# Mutating a minibinder against the Htaa protein

The target is the Htaa protein from Actinomycetes, or possibly one domain of it: MYRQYSFPRGGFGSAVTASLAPVNPVKRLLLGSGRISDALRGELAAEGIVFAEEGLAGSVRYRDYRDHRMNLGNEIEGTAGAIVLTAGRLVVWISRGPHRGKHIDVPLSDGRPAGIDVRAELGRVVFGYDPGRFHPDRSGRVEVHLKTPSAPELAQRLG

The starting design is a 79-residue minibinder: EEIEEMMEGLSPEERALVLYVAGLYHEITQYIFREYGFDGAESFLDDVDRESDKYPDDATSALALALLLRLLRKRGIID

The two are predicted to dock like this:
Amino acid sequence: MYRQYSFPRGGFGSAVTASLAPVNPVKRLLLGSGRISDALRGELAAEGIVFAEEGLAGSVRYRDYRDHRMNLGNEIEGTAGAIVLTAGRLVVWISRGPHRGKHIDVPLSDGRPAGIDVRAELGRVVFGYDPGRFHPDRSGRVEVHLKTPSAPELAQRLG
Amino acid sequence: EEIEEMMEGLSPEERALVLYVAGLYHEITQYIFREYGFDGAESFLDDVDRESDKYPDDATSALALALLLRLLRKRGIID
């Protein structure tokens, strides 16, 4: 993924919007775009975006995952995704898989995402959680892995 | 939904190829996961991502398929 501007000038600047290249068609086919919906973008922009990266290649890992609708057990799903921070919450979007969409949407408490473990692994940021903490009828472990040069900074800031 | 947007303006043959490649990619990922676990599947996903970055235009669907088939043969997954 491109390094997204080491000099932020406020939100989604017009120059940034006008210069963005289309998502690679092969990545879009295989992983999805990794872009948040326009509605969510407007909502988060109104809150004040502190950090955002979209179009990130990655995966979702399920370990012993079960809920009343499905038993995924151990599974991995390749997906593109996005990471957005506002002053008040962390949002992690994924484009593929059974839990695609706004996969993680949690408040920040003292700058840390409630119920989400954040770590860096060799160019990837990893968001891990116990789904039972959010939904009592779910069990197992879920991890979202997204490739980004920002992984060390994200892990330091949110971990 | 994103796949539907991607398919706008494609010929019927191109649409069939897109759906075939997406289905193959999913099935191959699961096969590699069953044989090599999370790290093996992640390595495969990384390989596909890295190779797709080399060919960022609309014509790369066929090249991406050819590359994916070459990787699968190299790994011994298909003939």
């Amino acid at each position: 993924m491109y390094r997204q501007y080491s000099f932020p000038r406020g939100g989604f600047g017009s120059a940034v919007t006008a210069s963005l290249a289309p998502v690679n068609p092969v990545k879009r086919l295989l992983l999805g775009s990794g872009r948040i919906s326009d509605a969510l973008r407007g909502e988060l922009a109104a809150e004040g975006i502190v950090f955002a990266e979209e179009g990130l290649a990655g995966s979702v890992r399920y370990r012993d995952y079960r809920d009343h609708r499905m038993n995924l057990g151990n599974e991995i799903e390749g997906t593109a995704g996005a990471i957005v921070l506002t002053a008040g919450r962390l949002v992690v979007w994924i484009s593929r898989g059974p839990h695609r969409g706004k996969h993680i949407d949690v408040p920040l408490s003292d700058g840390r995402p409630a119920g989400i473990d954040v770590r860096a692994e060799l160019g990837r940021v990893v968001f891990g959680y116990d789904p039972g903490r959010f939904h009592p009828d779910r069990s197992g472990r879920v991890e979202v892995h997204l490739k980004t040069p920002s992984a060390p900074e994200l892990a330091q800031r949110l971990g | 939904e994103e796949i539907e947007e991607m398919m706008e303006g494609l010929s019927p043959e191109e649409r069939a190829l897109v759906l075939y490649v997406a289905g193959l990619y999913h099935e191959i990922t699961q096969y590699i996961f069953r044989e090599y676990g999370f790290d093996g599947a992640e390595s495969f996903l990384d390989d596909v991502d890295r190779e797709s970055d080399k060919y960022p235009d609309d014509a790369t669907s066929a090249l991406a398929l050819a590359l994916l088939l070459r990787l699968l043969r190299k790994r011994g997954i298909i003939d």

All structures and binding effects described here come from computation, and none has been measured.

Mutant 1. Introduced into the starting binder, I3Y has essentially no effect on predicted binding. I3, in the binder's first helix, rests against the target's R96. Tyrosine keeps that contact and adds a hydrogen bond, with no evident benefit. The starting design remains the template, meaning the best design so far, on which the next mutant is built and against which it is judged.

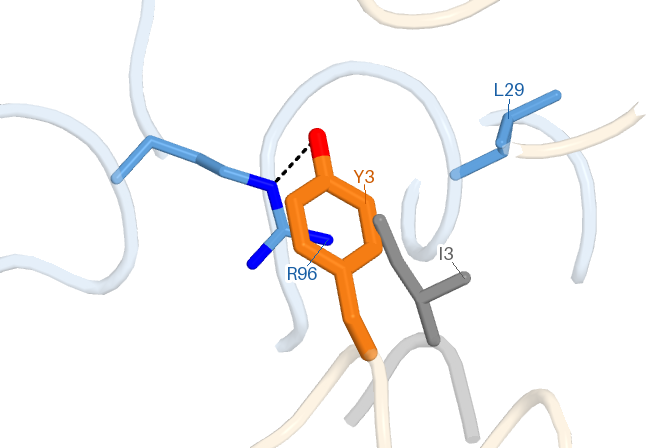
I3Y, with the old side chain in gray, the new one in orange, and target residues L29 and R96 in blue. Throughout, dashed lines are the polar contacts of just the one model drawn; the description keeps to bonds found in a majority of the models.

Mutant 2. The predicted outcome of E1D with S52F is a more stable complex. The binder's E1 has no lasting partner, whereas aspartate forms a salt bridge with target R100. In helix 3, F52 gives up a backbone hydrogen bond to target N24 but lies against N24, V26, K27 and L30. Either the charge pair or the added nonpolar contact could be responsible. Both mutations enter the template.

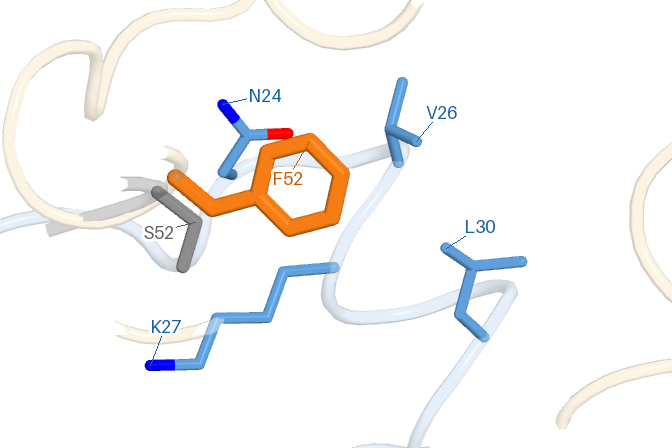
S52F beside target residues N24, V26, K27 and L30.

Mutant 3. There is reason to expect that E5Y with Y25R makes binding much weaker. In the template, E5 has no steady target contact, while Y25 in helix 2 leans on target L30. The mutant cannot be placed reliably on the target, so its contacts are unknown. Arginine may be a poor neighbor for that leucine, but the two mutations cannot be separated, and neither is kept.

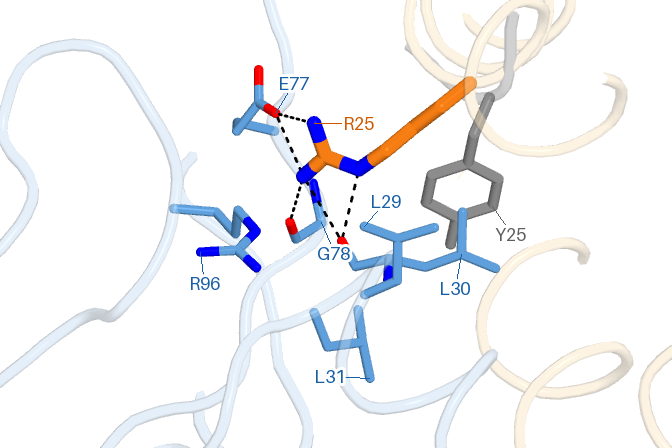
Y25R among target residues L29, L30, L31, E77 and R96.

Mutant 4. As a result of E2W and D53N, predicted affinity is lost. The binder's E2 hydrogen bonds to target S33 and pairs with R96. Tryptophan instead touches target L29, G32 and R96 and bonds to the S95 backbone, while binder I3 loses its contact with R96. In helix 3, D53N reduces a salt bridge with target K27 to a hydrogen bond. Removing acids that face basic residues plausibly explains the loss. The template stays.

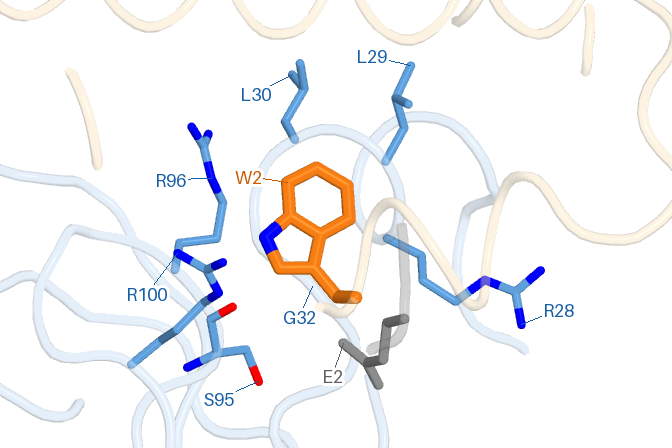
E2W near target residues L29, G32, S95 and R96.

Mutant 5. F38E with D39E makes modelled binding weaker. In helix 3, the binder's F38 lies against target R61, R63 and I76. Glutamate forms salt bridges with the arginines but leaves I76, and E39 fails to keep the bridge that D39 makes to target R61. The binder's E2 and D49 also lose bridges to target R96 and K147. The new charge pairs apparently do not repay these losses, and the mutant is dropped.

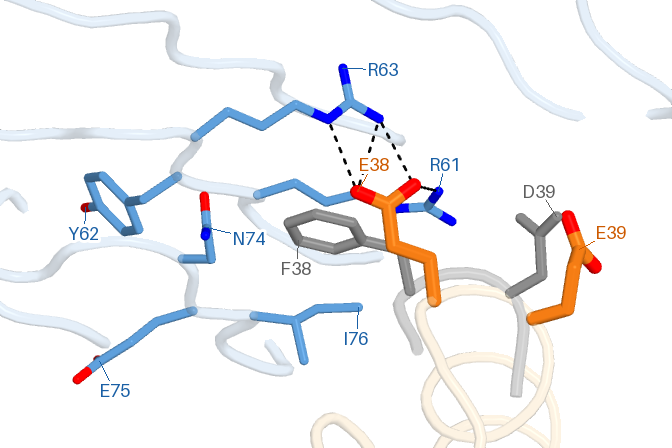
F38E and D39E with target residues R61, R63 and I76.

Mutant 6. Engineered into the template, E5R and D46P are predicted to loosen binding greatly. The binder's E5 has no stable partner here, but D46 forms a salt bridge with target K147. No trustworthy arrangement of the mutant complex emerges. Proline removes the charge and could distort helix 3, since it cannot donate a backbone hydrogen bond, though the charge reversal at position 5 may also matter. Neither mutation is retained.

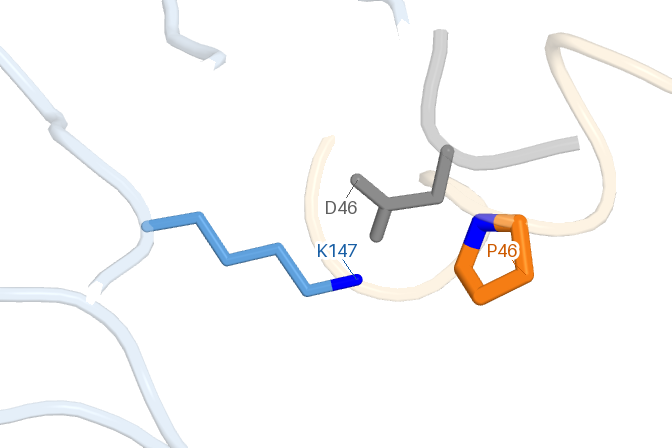
D46P opposite target residue K147.

Mutant 7. When introduced into this binder, F33Y and P56F impair predicted binding. F33, in helix 2, contacts the target strand at N74, E75 and I76, and tyrosine loses the E75 contact. In the binder's loop, P56 only grazes the target, while F56 makes a backbone hydrogen bond to target N24 as neighboring Y55 loses its own. The bridge from binder D49 to target K147 also disappears. Either mutation could be at fault, and the template is unchanged.

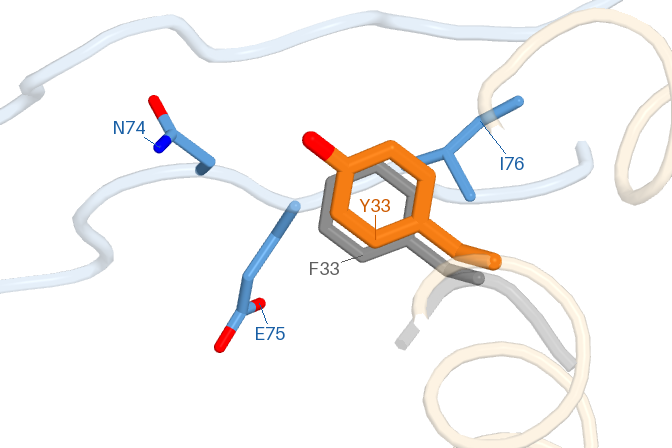
F33Y alongside target residues N74, E75 and I76.

Mutant 8. V18L leaves the modelled complex about as stable as before. Valine and leucine at this helix 2 position both touch target L29. Small shifts accompany the swap: binder A22 reaches target L29 and binder E2 meets target R28, while binder D58 leaves target P25. The site seems to accept either aliphatic side chain, and the template keeps valine.

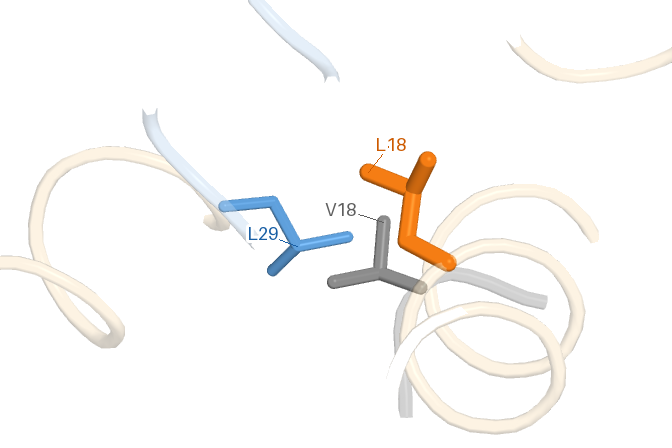
V18L next to target residue L29.

Mutant 9. F33I with D46N is expected to make binding much weaker. The mutations replace the binder's ring over target N74, E75 and I76 and neutralize the acid paired with target K147. The mutant's position on the target is too uncertain to show what takes their place. Another poor result without D46 suggests that the acid matters, although isoleucine may contribute. The pair is set aside.

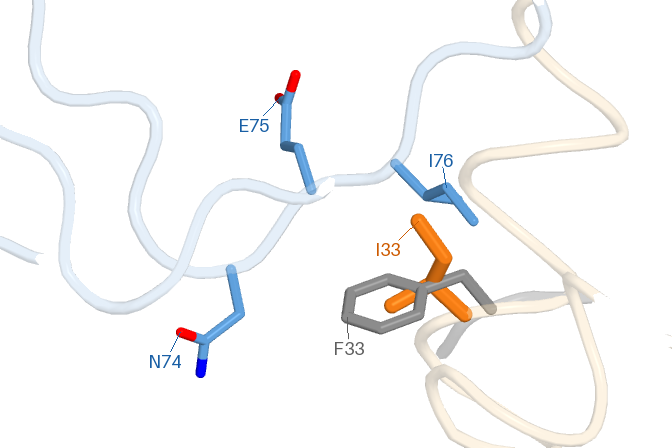
F33I with target residues N74, E75 and I76.

Mutant 10. As a result of A22L, predicted affinity is gained. The binder's A22, in helix 2, only brushes target L30, whereas leucine reaches target L29 as binder V18 loses touch with it. Elsewhere, binder I3 meets target R100, binder F52 gains a backbone hydrogen bond to target N24, and binder E2 loses its bridge to target R96. The larger side chain probably fills space against the target's leucine patch. A22L joins the template.

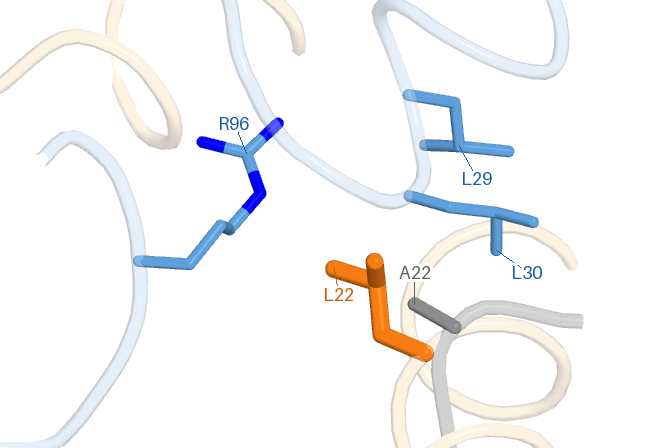
A22L near target residues L29, L30 and R96.

Mutant 11. F38E with E42K makes computed binding weaker. The binder's E38 again pairs with target R61 and R63 at the expense of the I76 contact, and it sits near the like-charged target E143. Binder K42 finds target E121 but gives up glutamate's links to S59 and R61, and binder D39 also loses R61. Both mutants containing F38E fare worse, hinting that the ring suits this site, though neither isolates it. The template stands.

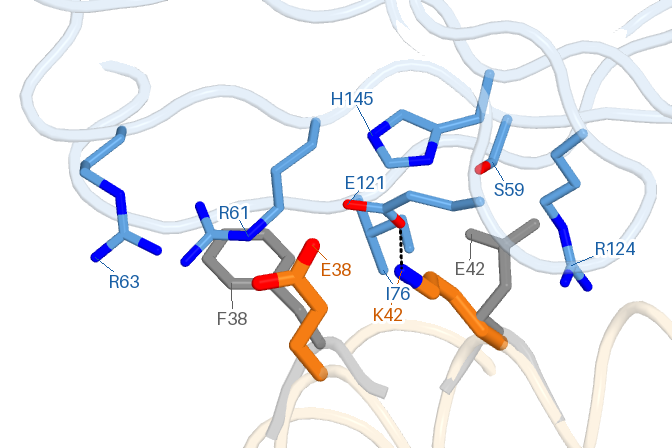
F38E and E42K among target residues S59, R61, R63, I76 and E121.

Mutant 12. Built into the template, D46W and P56V loosen predicted binding sharply. Tryptophan lies against target A57 and K147 but cannot replace the binder's D46 salt bridge, and binder D49 loses its bridge to K147 too. In the loop, V56 gives up proline's contact with target P22 and scarcely reaches P25. Binder E42 gains a bridge to target R124, but leaving K147 without its acidic partners probably costs more. Neither mutation goes forward.

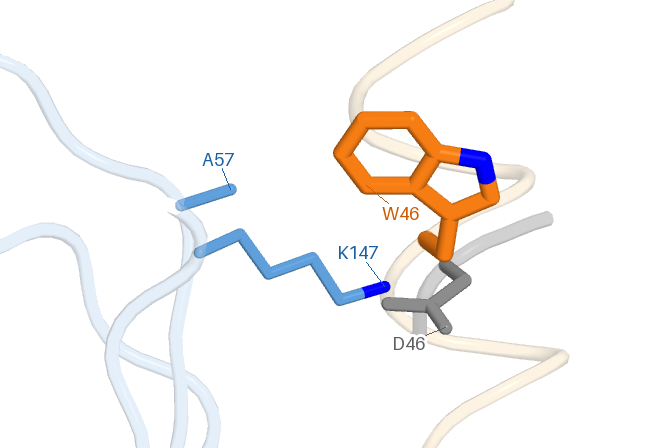
D46W beside target residues A57 and K147.

Mutant 13. The computed outcome of D49A with F52S is a far less stable complex. The binder's D49, in helix 3, bridges target K27 and K147, while alanine is uncharged and hardly reaches the target. Binder S52 keeps the backbone hydrogen bond to target N24 and touches V26 and K27, but loses the ring's contact with L30. The missing salt bridges are a plausible cause, though this pair alone cannot establish that. The template is retained.

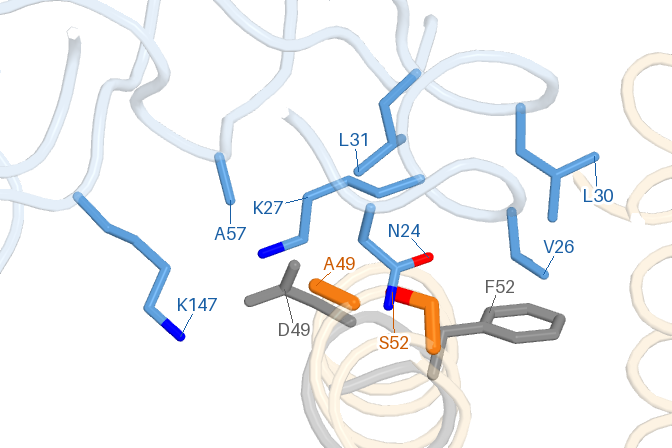
F52S and D49A with target residues N24, V26, K27, L30 and K147.

Mutant 14. There is reason to expect that F52S with L63D makes binding much stronger. Binder S52 makes the same contacts as in mutant 13, which points to D49A as the likely problem there. In helix 4, L63 has no steady target contact, and aspartate only skims target V26. Farther away, binder E2 and E5 gain contacts with target R28 and binder T29 meets target I76, while binder D39 loses target R61. The local contacts do not explain so large a gain. Both mutations enter the template.

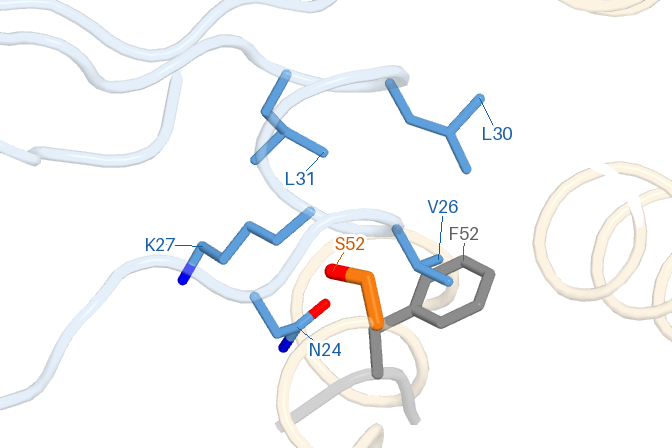
F52S near target residues N24, V26, K27, L30 and L31.

Mutant 15. D57E makes predicted binding no different to speak of. This binder loop residue lies at the fringe of the interface, where both aspartate and glutamate make only glancing contact with target P22, N24 and P25. The charge is conserved and the extra length finds no new partner. The template keeps D57.

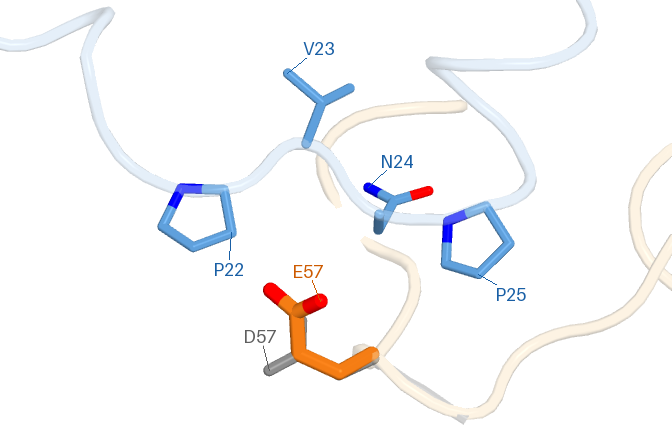
D57E by target residues P22, V23, N24 and P25.

Mutant 16. Engineered into the template, S52D loosens modelled binding. Aspartate still touches target K27 but forms no salt bridge with it, and it loses serine's contact with target V26 and the backbone hydrogen bond to N24. Binder E2 also shifts from target R28 and G32 toward R96. A nearby lysine is apparently not enough to make a charge welcome at this partly nonpolar site. Serine stays.

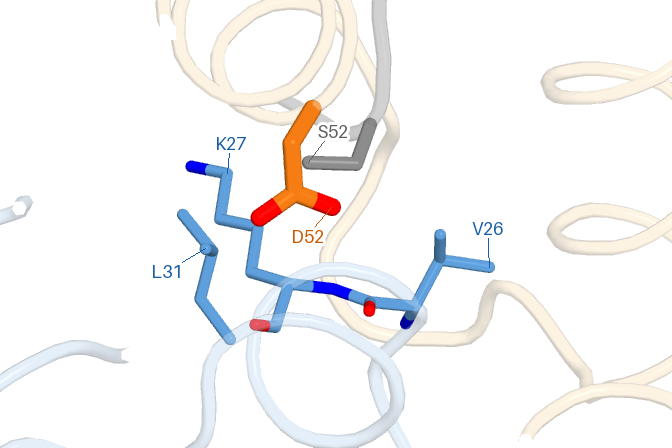
S52D with target residues V26, K27 and L31.

Mutant 17. When introduced into the binder, A59F impairs predicted binding. The loop alanine hardly meets target P25 and V26, while phenylalanine presses against both and reaches L29. However, binder V21, T29 and D53 lose their packing with target L29, I76 and K27, respectively. The bulky ring may gain its contacts by nudging the rest of the interface out of place. It is not kept.

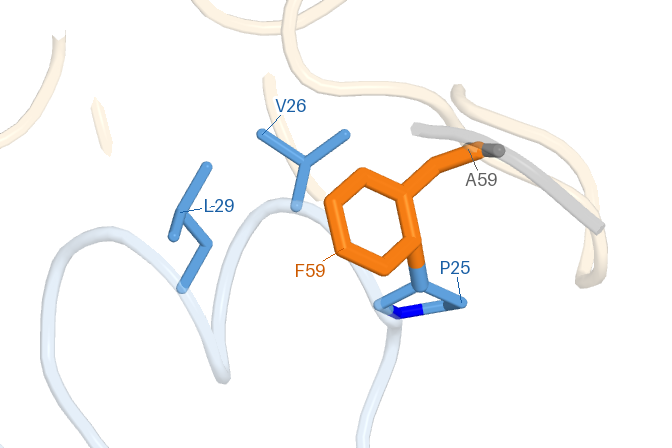
A59F beside target residues P25, V26 and L29.

Mutant 18. M6E leaves the predicted stability of the complex about unchanged. In helix 1, the binder's M6 lies against target R28 and L29. Glutamate leaves L29 and forms a salt bridge with R28, while binder E2 and E5 lose theirs to the same arginine. This looks like an exchange of partners with no net gain, and the template keeps methionine.

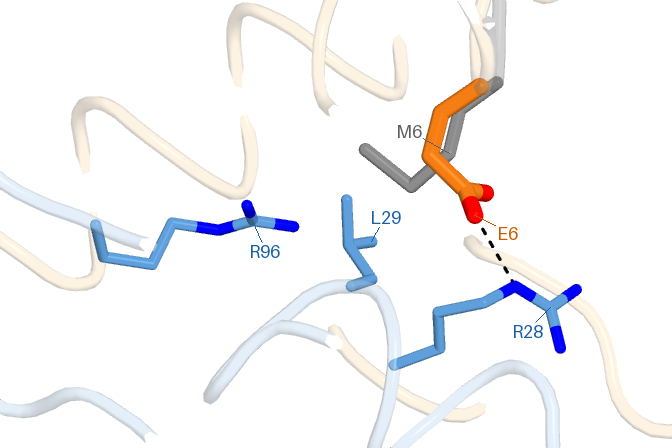
M6E near target residues R28, L29 and R96.

Mutant 19. Y25S with F33A is expected to make binding neither stronger nor weaker. Both helix 2 rings are removed, leaving small side chains that barely reach target L30 and I76. Binder F38 picks up target N74 and E75, and binder D39 regains its bridge to target R61, which may compensate. The rings seem dispensable as a pair, so the losses in mutants 3, 7 and 9 more likely reflect the particular replacements or their companion mutations. The template stays as it is.

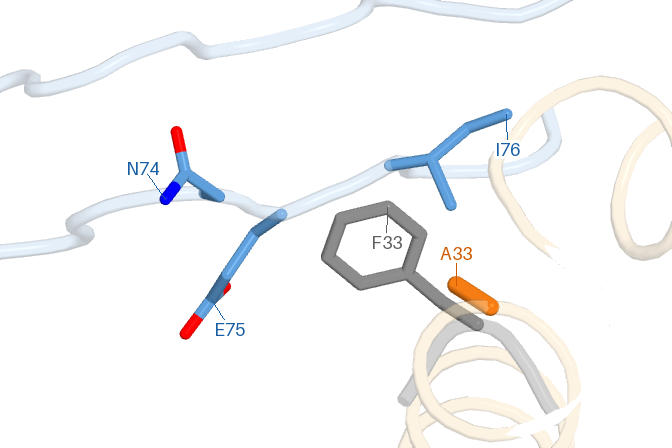
F33A alongside target residues N74, E75 and I76.

The best design overall is mutant 14, which differs from the start by E1D, A22L and L63D and is predicted to bind far better: DEIEEMMEGLSPEERALVLYVLGLYHEITQYIFREYGFDGAESFLDDVDRESDKYPDDATSADALALLLRLLRKRGIID

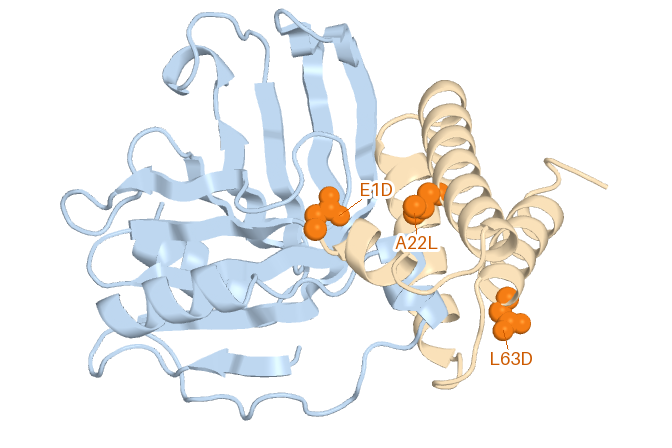
The final complex, with the target in pale blue, the binder in pale orange, and side chains that differ from the start as orange spheres.

Against this target, the predictions favor acids facing the basic residues and nonpolar side chains covering the hydrophobic patches. The strongest case for acids is at binder D46 and D49, opposite target K147 and K27. Every mutant that replaces either fares far worse, although each carries a second mutation. Binder D1, E2, E5, E42 and D53 extend the same charge pairing.

Over the target's V26, L29 and L30, the favored binder presents V21, L22, V48, A64 and L68, with leucine at 22 the only gain traced to a single mutation. Around target I76 it presents F38, A41 and L45, and the ring at 38 appears preferable to an acid. Binder position 52 accommodates serine or phenylalanine, and aspartate at 63 accompanies the largest gain for reasons that remain unclear. Positions 3, 6, 18 and 57 tolerate the substitutions tried, and 25 and 33 can shrink together.

The predictions argue against aspartate at binder position 52, a bulky ring at 59 and, less certainly, arginine at 25 or proline within helix 3. They also discourage trading an existing salt bridge for bulk, since a larger side chain can make new contacts of its own while the interface as a whole loses more.